Biochemist: A phenylalanine sits on a helix at the binding site of our target, a HEAT repeat domain-containing protein from Bacillota. The binder is a nanobody, and both chains are numbered sequentially, without an antibody numbering scheme.

Target sequence: MNRDTQIKSILSFVDEHRESTASRIVAAKILGEKNRRVDDEIIKELHAKLPRATHDVIDECFQIIE

Starting nanobody sequence: EVQLVESGGGVVQPGGSLRLSCAASGFTHRIKYMYWYRQAAGIERELIASILGKDRIVYVDSVKGRFTISRDNSENTMYLQMNSLRAEDTGLYYCAAEEFPDSPVPPGYDYWGQGTLVTVSS

How do they meet?

Structural biologist: Every structure and binding effect here is inferred by computation, and none is measured. That phenylalanine, target Phe13, lies against Tyr33 in the nanobody's CDR1. CDR2 covers target Ile25 and Ile64, while CDR3 reaches target His17, Ser20 and Thr21. Each variant is compared with the baseline, the best design so far.

Biochemist: What does p.Phe100Leu do in the nanobody's CDR3?

Structural biologist: The modelled interaction gets stronger, and Leu100 joins the baseline. Phe100 rests against target Phe13, whereas the smaller leucine has no consistent partner in this model. Binder Pro107 also loses its packing with target His17, so the contacts do not explain the gain.

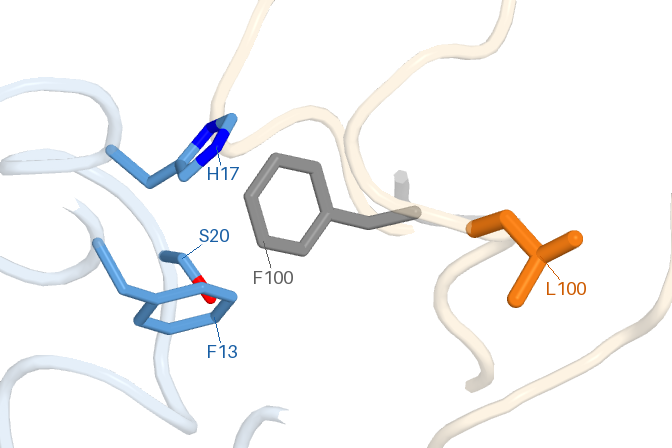
The p.Phe100Leu substitution, with the old side chain gray, the new one orange, and target Phe13, His17 and Ser20 blue. Only one of the repeated predictions is pictured each time, with dashes for its possible hydrogen bonds; the description keeps to bonds found in a majority of the models.

Biochemist: And p.Gly53Lys, in CDR2?

Structural biologist: That makes the modelled interaction much weaker, so glycine stays. Gly53 has no persistent target contact, yet with lysine the nanobody cannot be placed reliably. The loop may need glycine's backbone freedom, or may lack room for a long side chain.

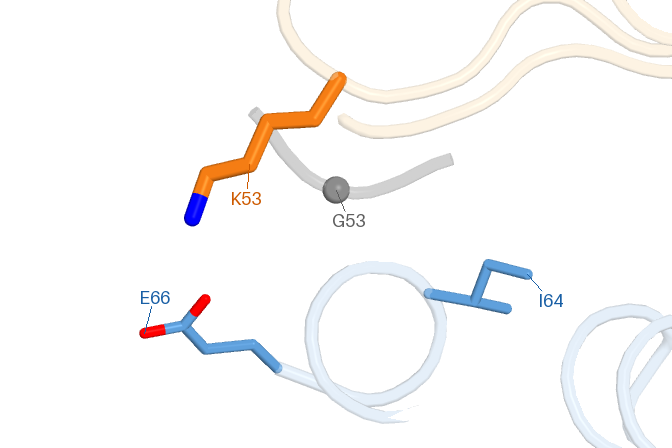
The p.Gly53Lys substitution, with target Ile64 and Glu66.

Biochemist: How does p.Ser50Thr fare in the same loop?

Structural biologist: Predicted binding is far weaker. Ser50 only grazes target Ile25, and the threonine variant has no dependable docking arrangement. Threonine keeps the hydroxyl, so its extra methyl group may crowd the neighbouring residues.

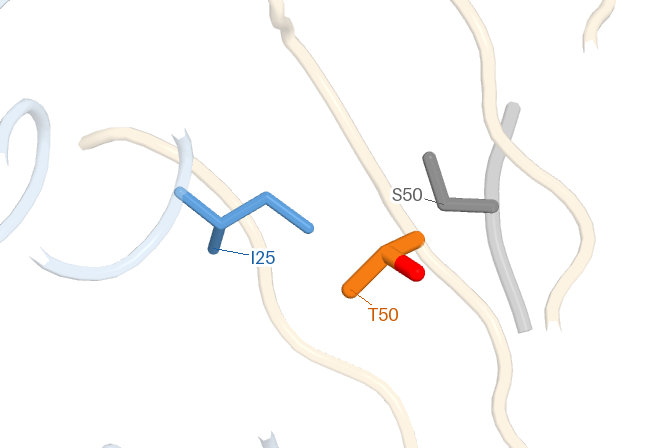
The p.Ser50Thr substitution beside target Ile25.

Biochemist: What about p.Pro101Glu in CDR3?

Structural biologist: The modelled interaction is essentially unchanged, and the baseline keeps proline. Pro101 leans on target Phe13, while glutamate finds no lasting contact. That particular packing seems to contribute little.

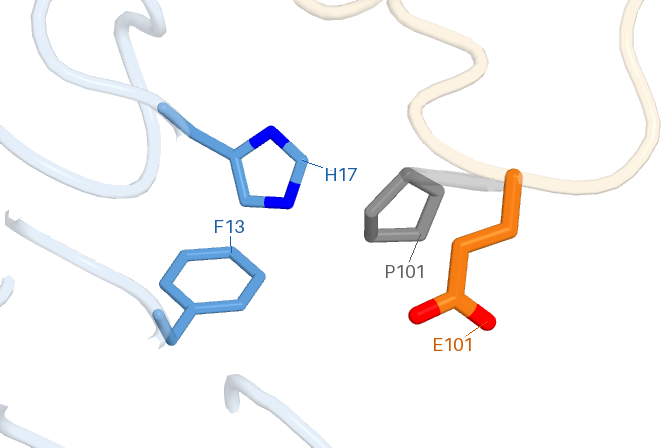
The p.Pro101Glu substitution, with target Phe13 and His17.

Biochemist: What happens with p.Leu52Phe in CDR2?

Structural biologist: It greatly weakens the modelled interaction. Leu52 nestles against target Ile25 and Ile64, and with phenylalanine the complex becomes uncertain. Both side chains are hydrophobic, so I suspect shape: a flat, rigid ring may fit these isoleucines less well than a branched chain.

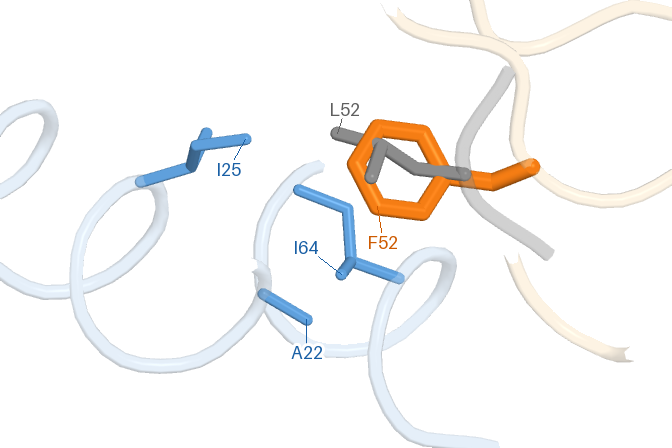
The p.Leu52Phe variant laid onto the baseline's pose, with target Ala22, Ile25 and Ile64.

Biochemist: And p.Tyr33Lys in CDR1?

Structural biologist: The predicted interaction becomes far weaker. Tyr33 lies against target Phe13, Ala22 and Ile64, and hydrogen-bonds to the Ile64 backbone. Lysine yields no trustworthy placement. It can donate a hydrogen bond, but probably cannot replace the broad ring in such a nonpolar patch.

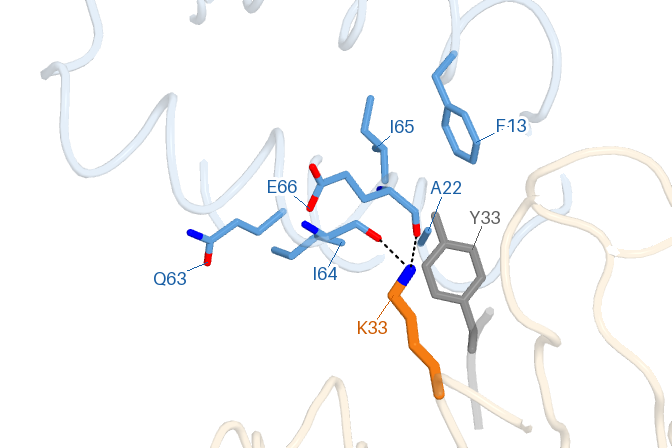
The p.Tyr33Lys substitution, with target residues including Phe13, Ala22 and Ile64.

Biochemist: Back in CDR2, what does p.Leu52Trp give?

Structural biologist: A much weaker modelled interaction, so Leu52 remains. Leucine's fit against target Ile25 and Ile64 gives way to an uncertain complex. Tryptophan is larger still than phenylalanine, which supports the idea that space here is limited.

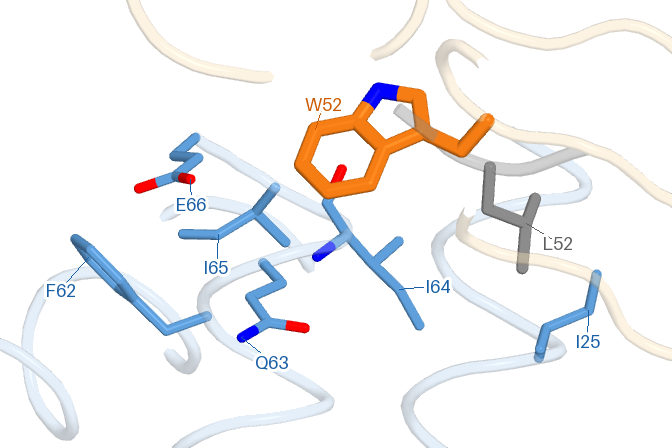
The p.Leu52Trp variant laid onto the baseline's pose, with target Ile25 and Phe62 through Glu66.

Biochemist: How about p.Asp110Met in CDR3?

Structural biologist: The modelled interaction gets much stronger, and Met110 is carried forward. Asp110 hydrogen-bonds to target Thr21, which methionine merely brushes. Elsewhere, binder Leu52 gains packing with target Ala22, binder Asp61 forms a salt bridge with target Lys34, and the backbone of binder Pro101 hydrogen-bonds to target His17. Binder Glu98 loses its hydrogen bond to target Ser20. Since methionine touches so little, the benefit may come from removing a negative charge near Glu98 and letting the interface resettle.

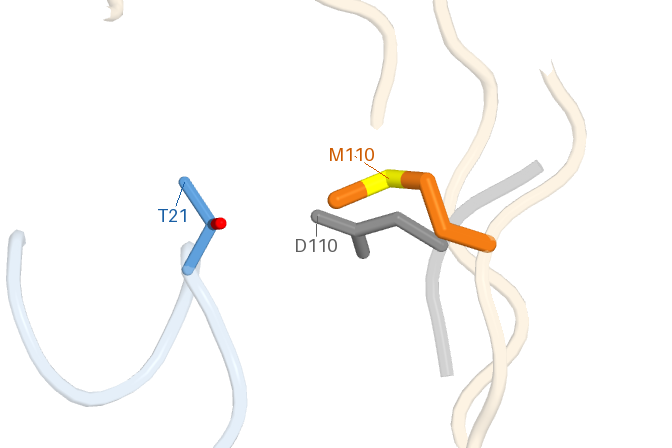
The p.Asp110Met substitution beside target Thr21.

Biochemist: On that baseline, what does p.Glu98Asn do in CDR3?

Structural biologist: It leaves predicted binding far weaker. Glu98 now fits against target Ser20 and Thr21 and hydrogen-bonds to the backbone of Thr21 and Ala22. Those residues begin a helix, where free backbone NH groups suit a carboxylate. Asparagine, shorter and neutral, probably cannot do that job, and no reliable complex emerges.

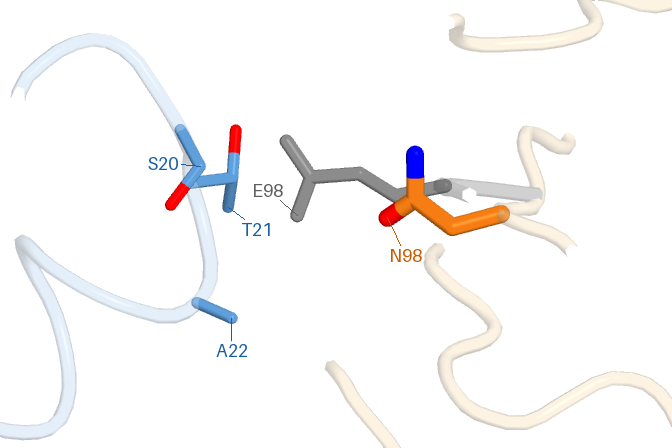
The p.Glu98Asn variant laid onto the baseline's pose, with target Ser20, Thr21 and Ala22.

Biochemist: And p.Lys32Tyr in CDR1?

Structural biologist: The modelled interaction weakens sharply. Lys32 hydrogen-bonds to the backbone of Glu66, the last residue of the target chain, while the tyrosine variant's position is unresolved. A flexible, positive side chain plausibly suits that acidic end better than a neutral ring.

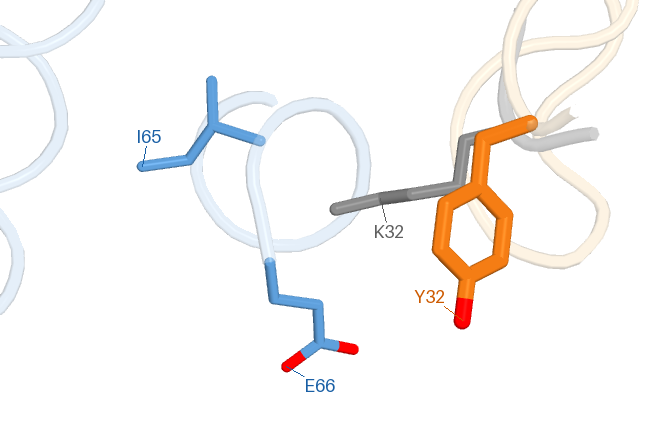
The p.Lys32Tyr substitution, with target Ile65 and Glu66.

Biochemist: What comes of p.Arg56Ile in CDR2?

Structural biologist: A stronger modelled interaction, so Ile56 enters the baseline. Arg56 lies along target Glu60, Gln63 and Ile64 and forms a salt bridge with Glu60, but it also brings its positive charge close to target Lys29. Isoleucine keeps the packing without the charge. Relief from that repulsion may outweigh the lost salt bridge.

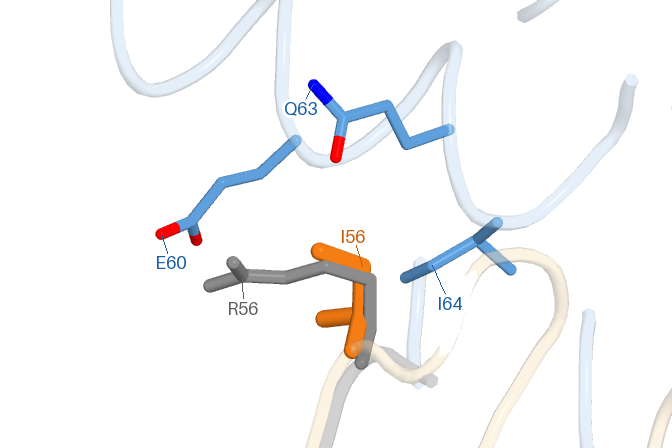
The p.Arg56Ile substitution, with target Glu60, Gln63 and Ile64.

Biochemist: How does p.Leu52Phe behave with Met110 and Ile56 present?

Structural biologist: Again the modelled interaction is far weaker, though this time there is a pose to inspect. Phenylalanine touches target Ala22, Ile25 and Ile64, just as leucine does. However, nearby binder Lys54 loses its backbone-to-backbone hydrogen bond with target Gln63, along with its packing and salt bridge with target Glu66. Binder Lys32 gains a hydrogen bond to the backbone of target Ile64, apparently too little compensation. The ring seems to fit only by disturbing the rest of CDR2.

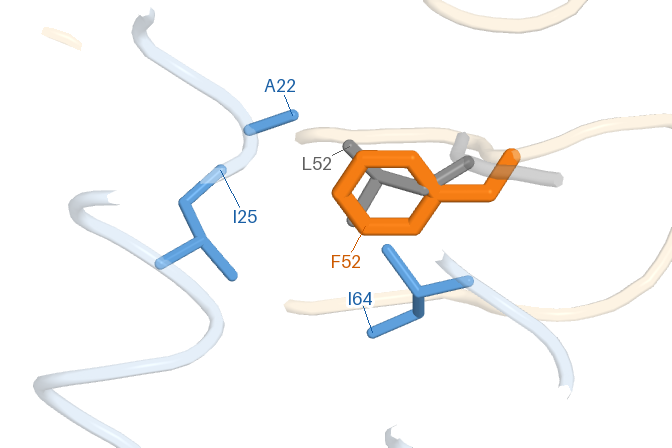
The p.Leu52Phe substitution, with target Ala22, Ile25 and Ile64.

Biochemist: What about p.Asp102Ser in CDR3?

Structural biologist: Predicted strength holds about level, and Asp102 stays. Either side chain only skims target Glu16, which suggests that the charge at this position matters little.

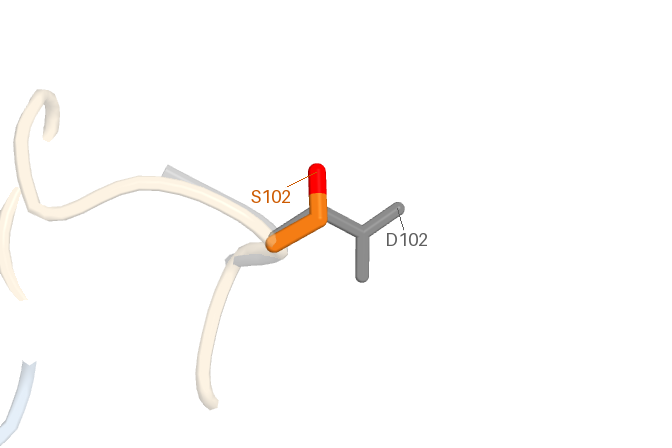
The p.Asp102Ser substitution, with no target residue close enough to be drawn.

Biochemist: And p.Glu98Leu in that loop?

Structural biologist: The modelled interaction gets much weaker, with no convincing bound arrangement. Leucine could in principle pack against target Ser20 and Thr21, but its side chain cannot accept the hydrogen bonds that glutamate takes from the target backbone.

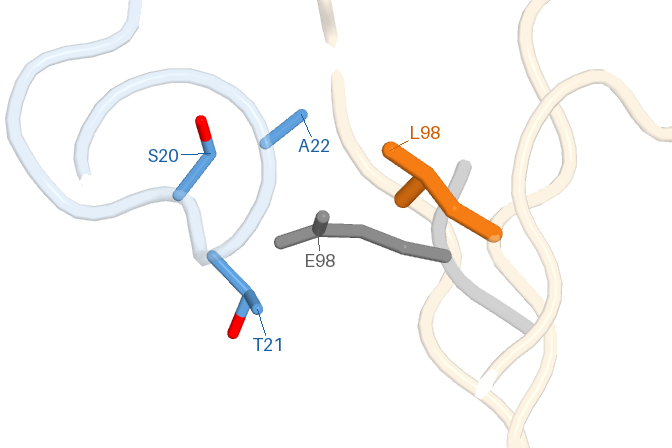
The p.Glu98Leu variant laid onto the baseline's pose, with target Ser20, Thr21 and Ala22.

Biochemist: What does p.Glu98Ser do?

Structural biologist: It too makes predicted binding far weaker, and the docking is uncertain. Serine can form hydrogen bonds, but it is uncharged and probably too short to reach the backbone of target Thr21 and Ala22 as glutamate does.

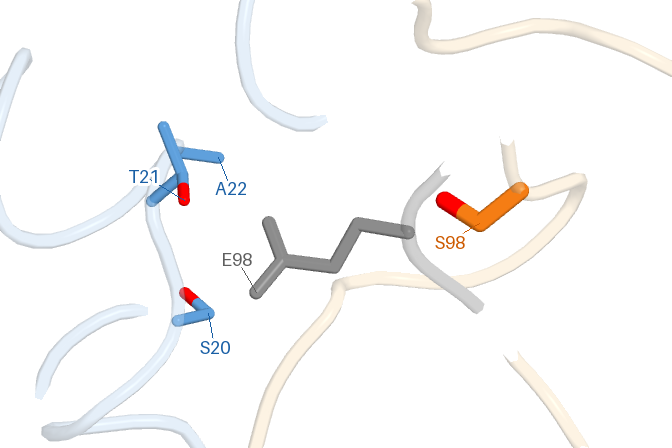
The p.Glu98Ser substitution, with target Ser20, Thr21 and Ala22.

Biochemist: In CDR2, how does p.Ile56His compare?

Structural biologist: The modelled interaction is weaker, so the baseline keeps isoleucine. Histidine still meets target Glu60 and Ile64, but trades Gln63 for Lys29. Binder Tyr35 loses its packing with target Ile25, and binder Lys54 loses its backbone hydrogen bond with target Gln63 and its packing with Glu66. A compact aliphatic side chain may seat this loop better than either a polar ring or arginine.

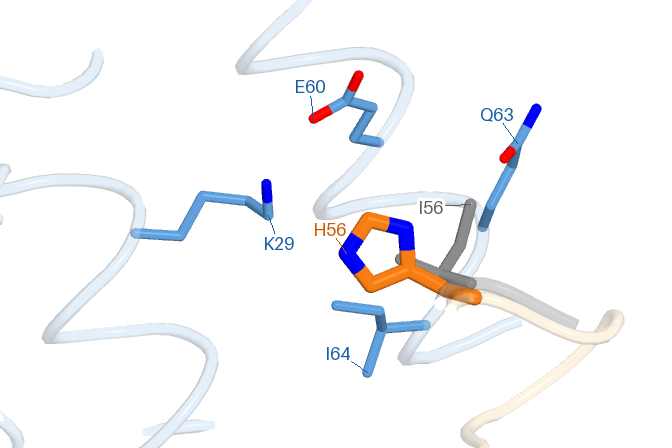
The p.Ile56His substitution, with target Lys29, Glu60, Gln63 and Ile64.

Biochemist: And p.Lys32Met in CDR1?

Structural biologist: That weakens the predicted interaction. In this baseline, Lys32 hydrogen-bonds to the backbone of target Ile65 and Glu66, whereas methionine makes only glancing contact with Glu66. Binder Leu52 also loses target Ala22, and binder Pro101 loses its backbone hydrogen bond to target His17. Methionine is long and flexible like lysine, so the missing amino group is the likely cause, consistent with the tyrosine variant.

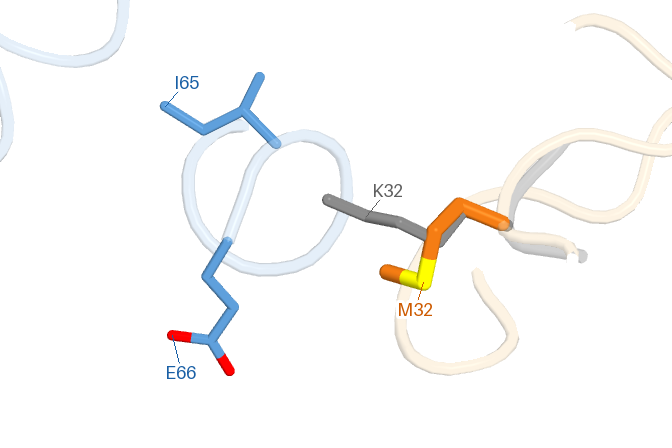
The p.Lys32Met substitution, with target Ile65 and Glu66.

Biochemist: What is the effect of p.Glu98Thr in CDR3?

Structural biologist: A far weaker modelled interaction. Glutamate's hold on target Ser20, Thr21 and Ala22 is replaced by a complex too uncertain to interpret. Like asparagine, leucine and serine, threonine lacks both glutamate's reach and its charge, so these variants cannot tell us which matters more.

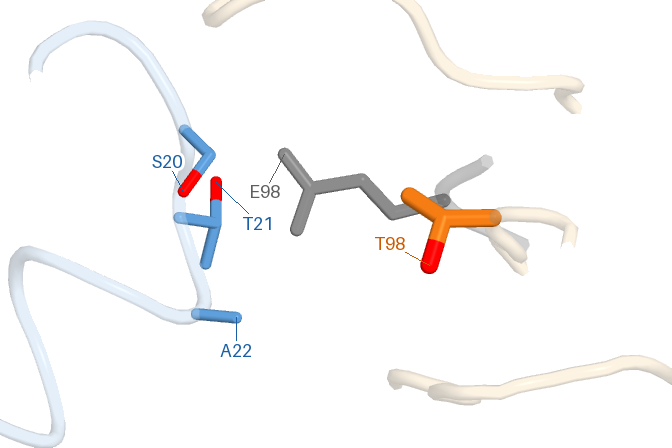
The p.Glu98Thr variant laid onto the baseline's pose, with target Ser20, Thr21 and Ala22.

Biochemist: And p.Leu52Asn in CDR2?

Structural biologist: Modelled binding becomes much weaker, and the nanobody has no well-defined placement. Asparagine is near leucine in size, but would put a polar amide against target Ala22, Ile25 and Ile64. Taken with the aromatic variants, this suggests the position needs both moderate size and a nonpolar surface.

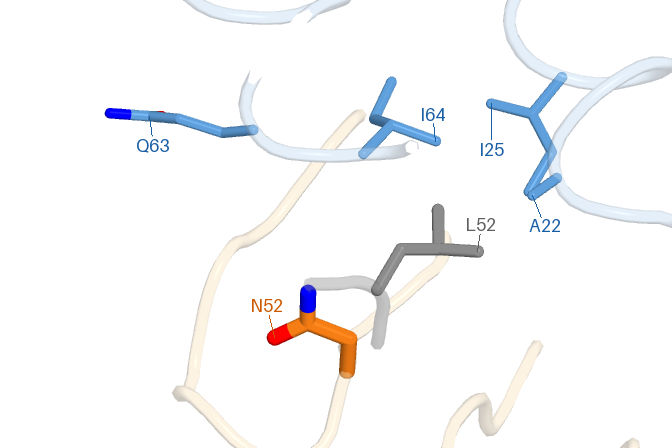
The p.Leu52Asn substitution, with target Ala22, Ile25, Gln63 and Ile64.

Biochemist: Which design ranks highest overall?

Structural biologist: The one carrying p.Arg56Ile, p.Phe100Leu and p.Asp110Met. Its modelled interaction is far stronger than the starting nanobody's, and its interface is predicted with confidence.

Final nanobody sequence: EVQLVESGGGVVQPGGSLRLSCAASGFTHRIKYMYWYRQAAGIERELIASILGKDIIVYVDSVKGRFTISRDNSENTMYLQMNSLRAEDTGLYYCAAEELPDSPVPPGYMYWGQGTLVTVSS

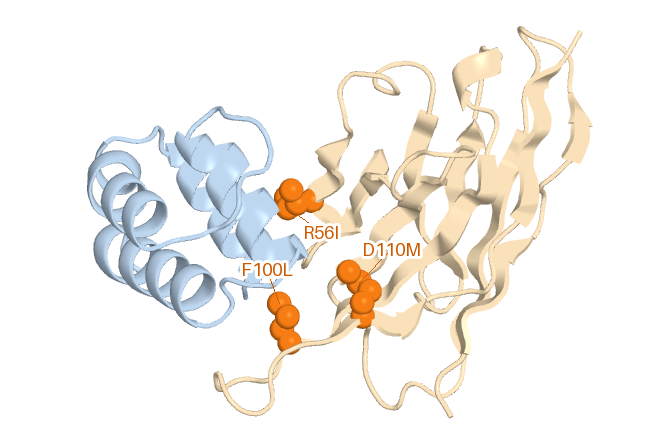
The whole final complex, with the target pale blue, the binder pale orange, and the substituted side chains Ile56, Leu100 and Met110 as orange spheres.

Biochemist: So what does this target want from a binder?

Structural biologist: The predictions favor closely fitted nonpolar packing combined with hydrogen bonds to the target's backbone. For the packing, they favor tyrosine at binder position 33, against target Phe13, Ala22 and Ile64, and leucine at 52, against target Ala22, Ile25 and Ile64. Isoleucine is preferred at 56 and leucine at 100, which in the final model does rest against target Phe13, His17 and Ser20. Binder Tyr35, Leu47 and Val58 also cover target Ile25, though no variant tests them.

For the polar contacts, they favor binder Glu98 at the helix start formed by target Thr21 and Ala22, and binder Lys32 at the backbone of target Ile65 and Glu66. Binder Tyr37 hydrogen-bonds to target Thr21 and binder Lys54 pairs with target Glu66, both likewise untested. At binder position 110, neutral methionine is much preferred to aspartate.

The predictions argue against enlarging binder Gly53 or Ser50, putting a ring or an amide at 52, placing arginine or histidine at 56, and replacing Lys32, Tyr33 or Glu98. Binder positions 101 and 102 look more forgiving, on the evidence of one substitution each.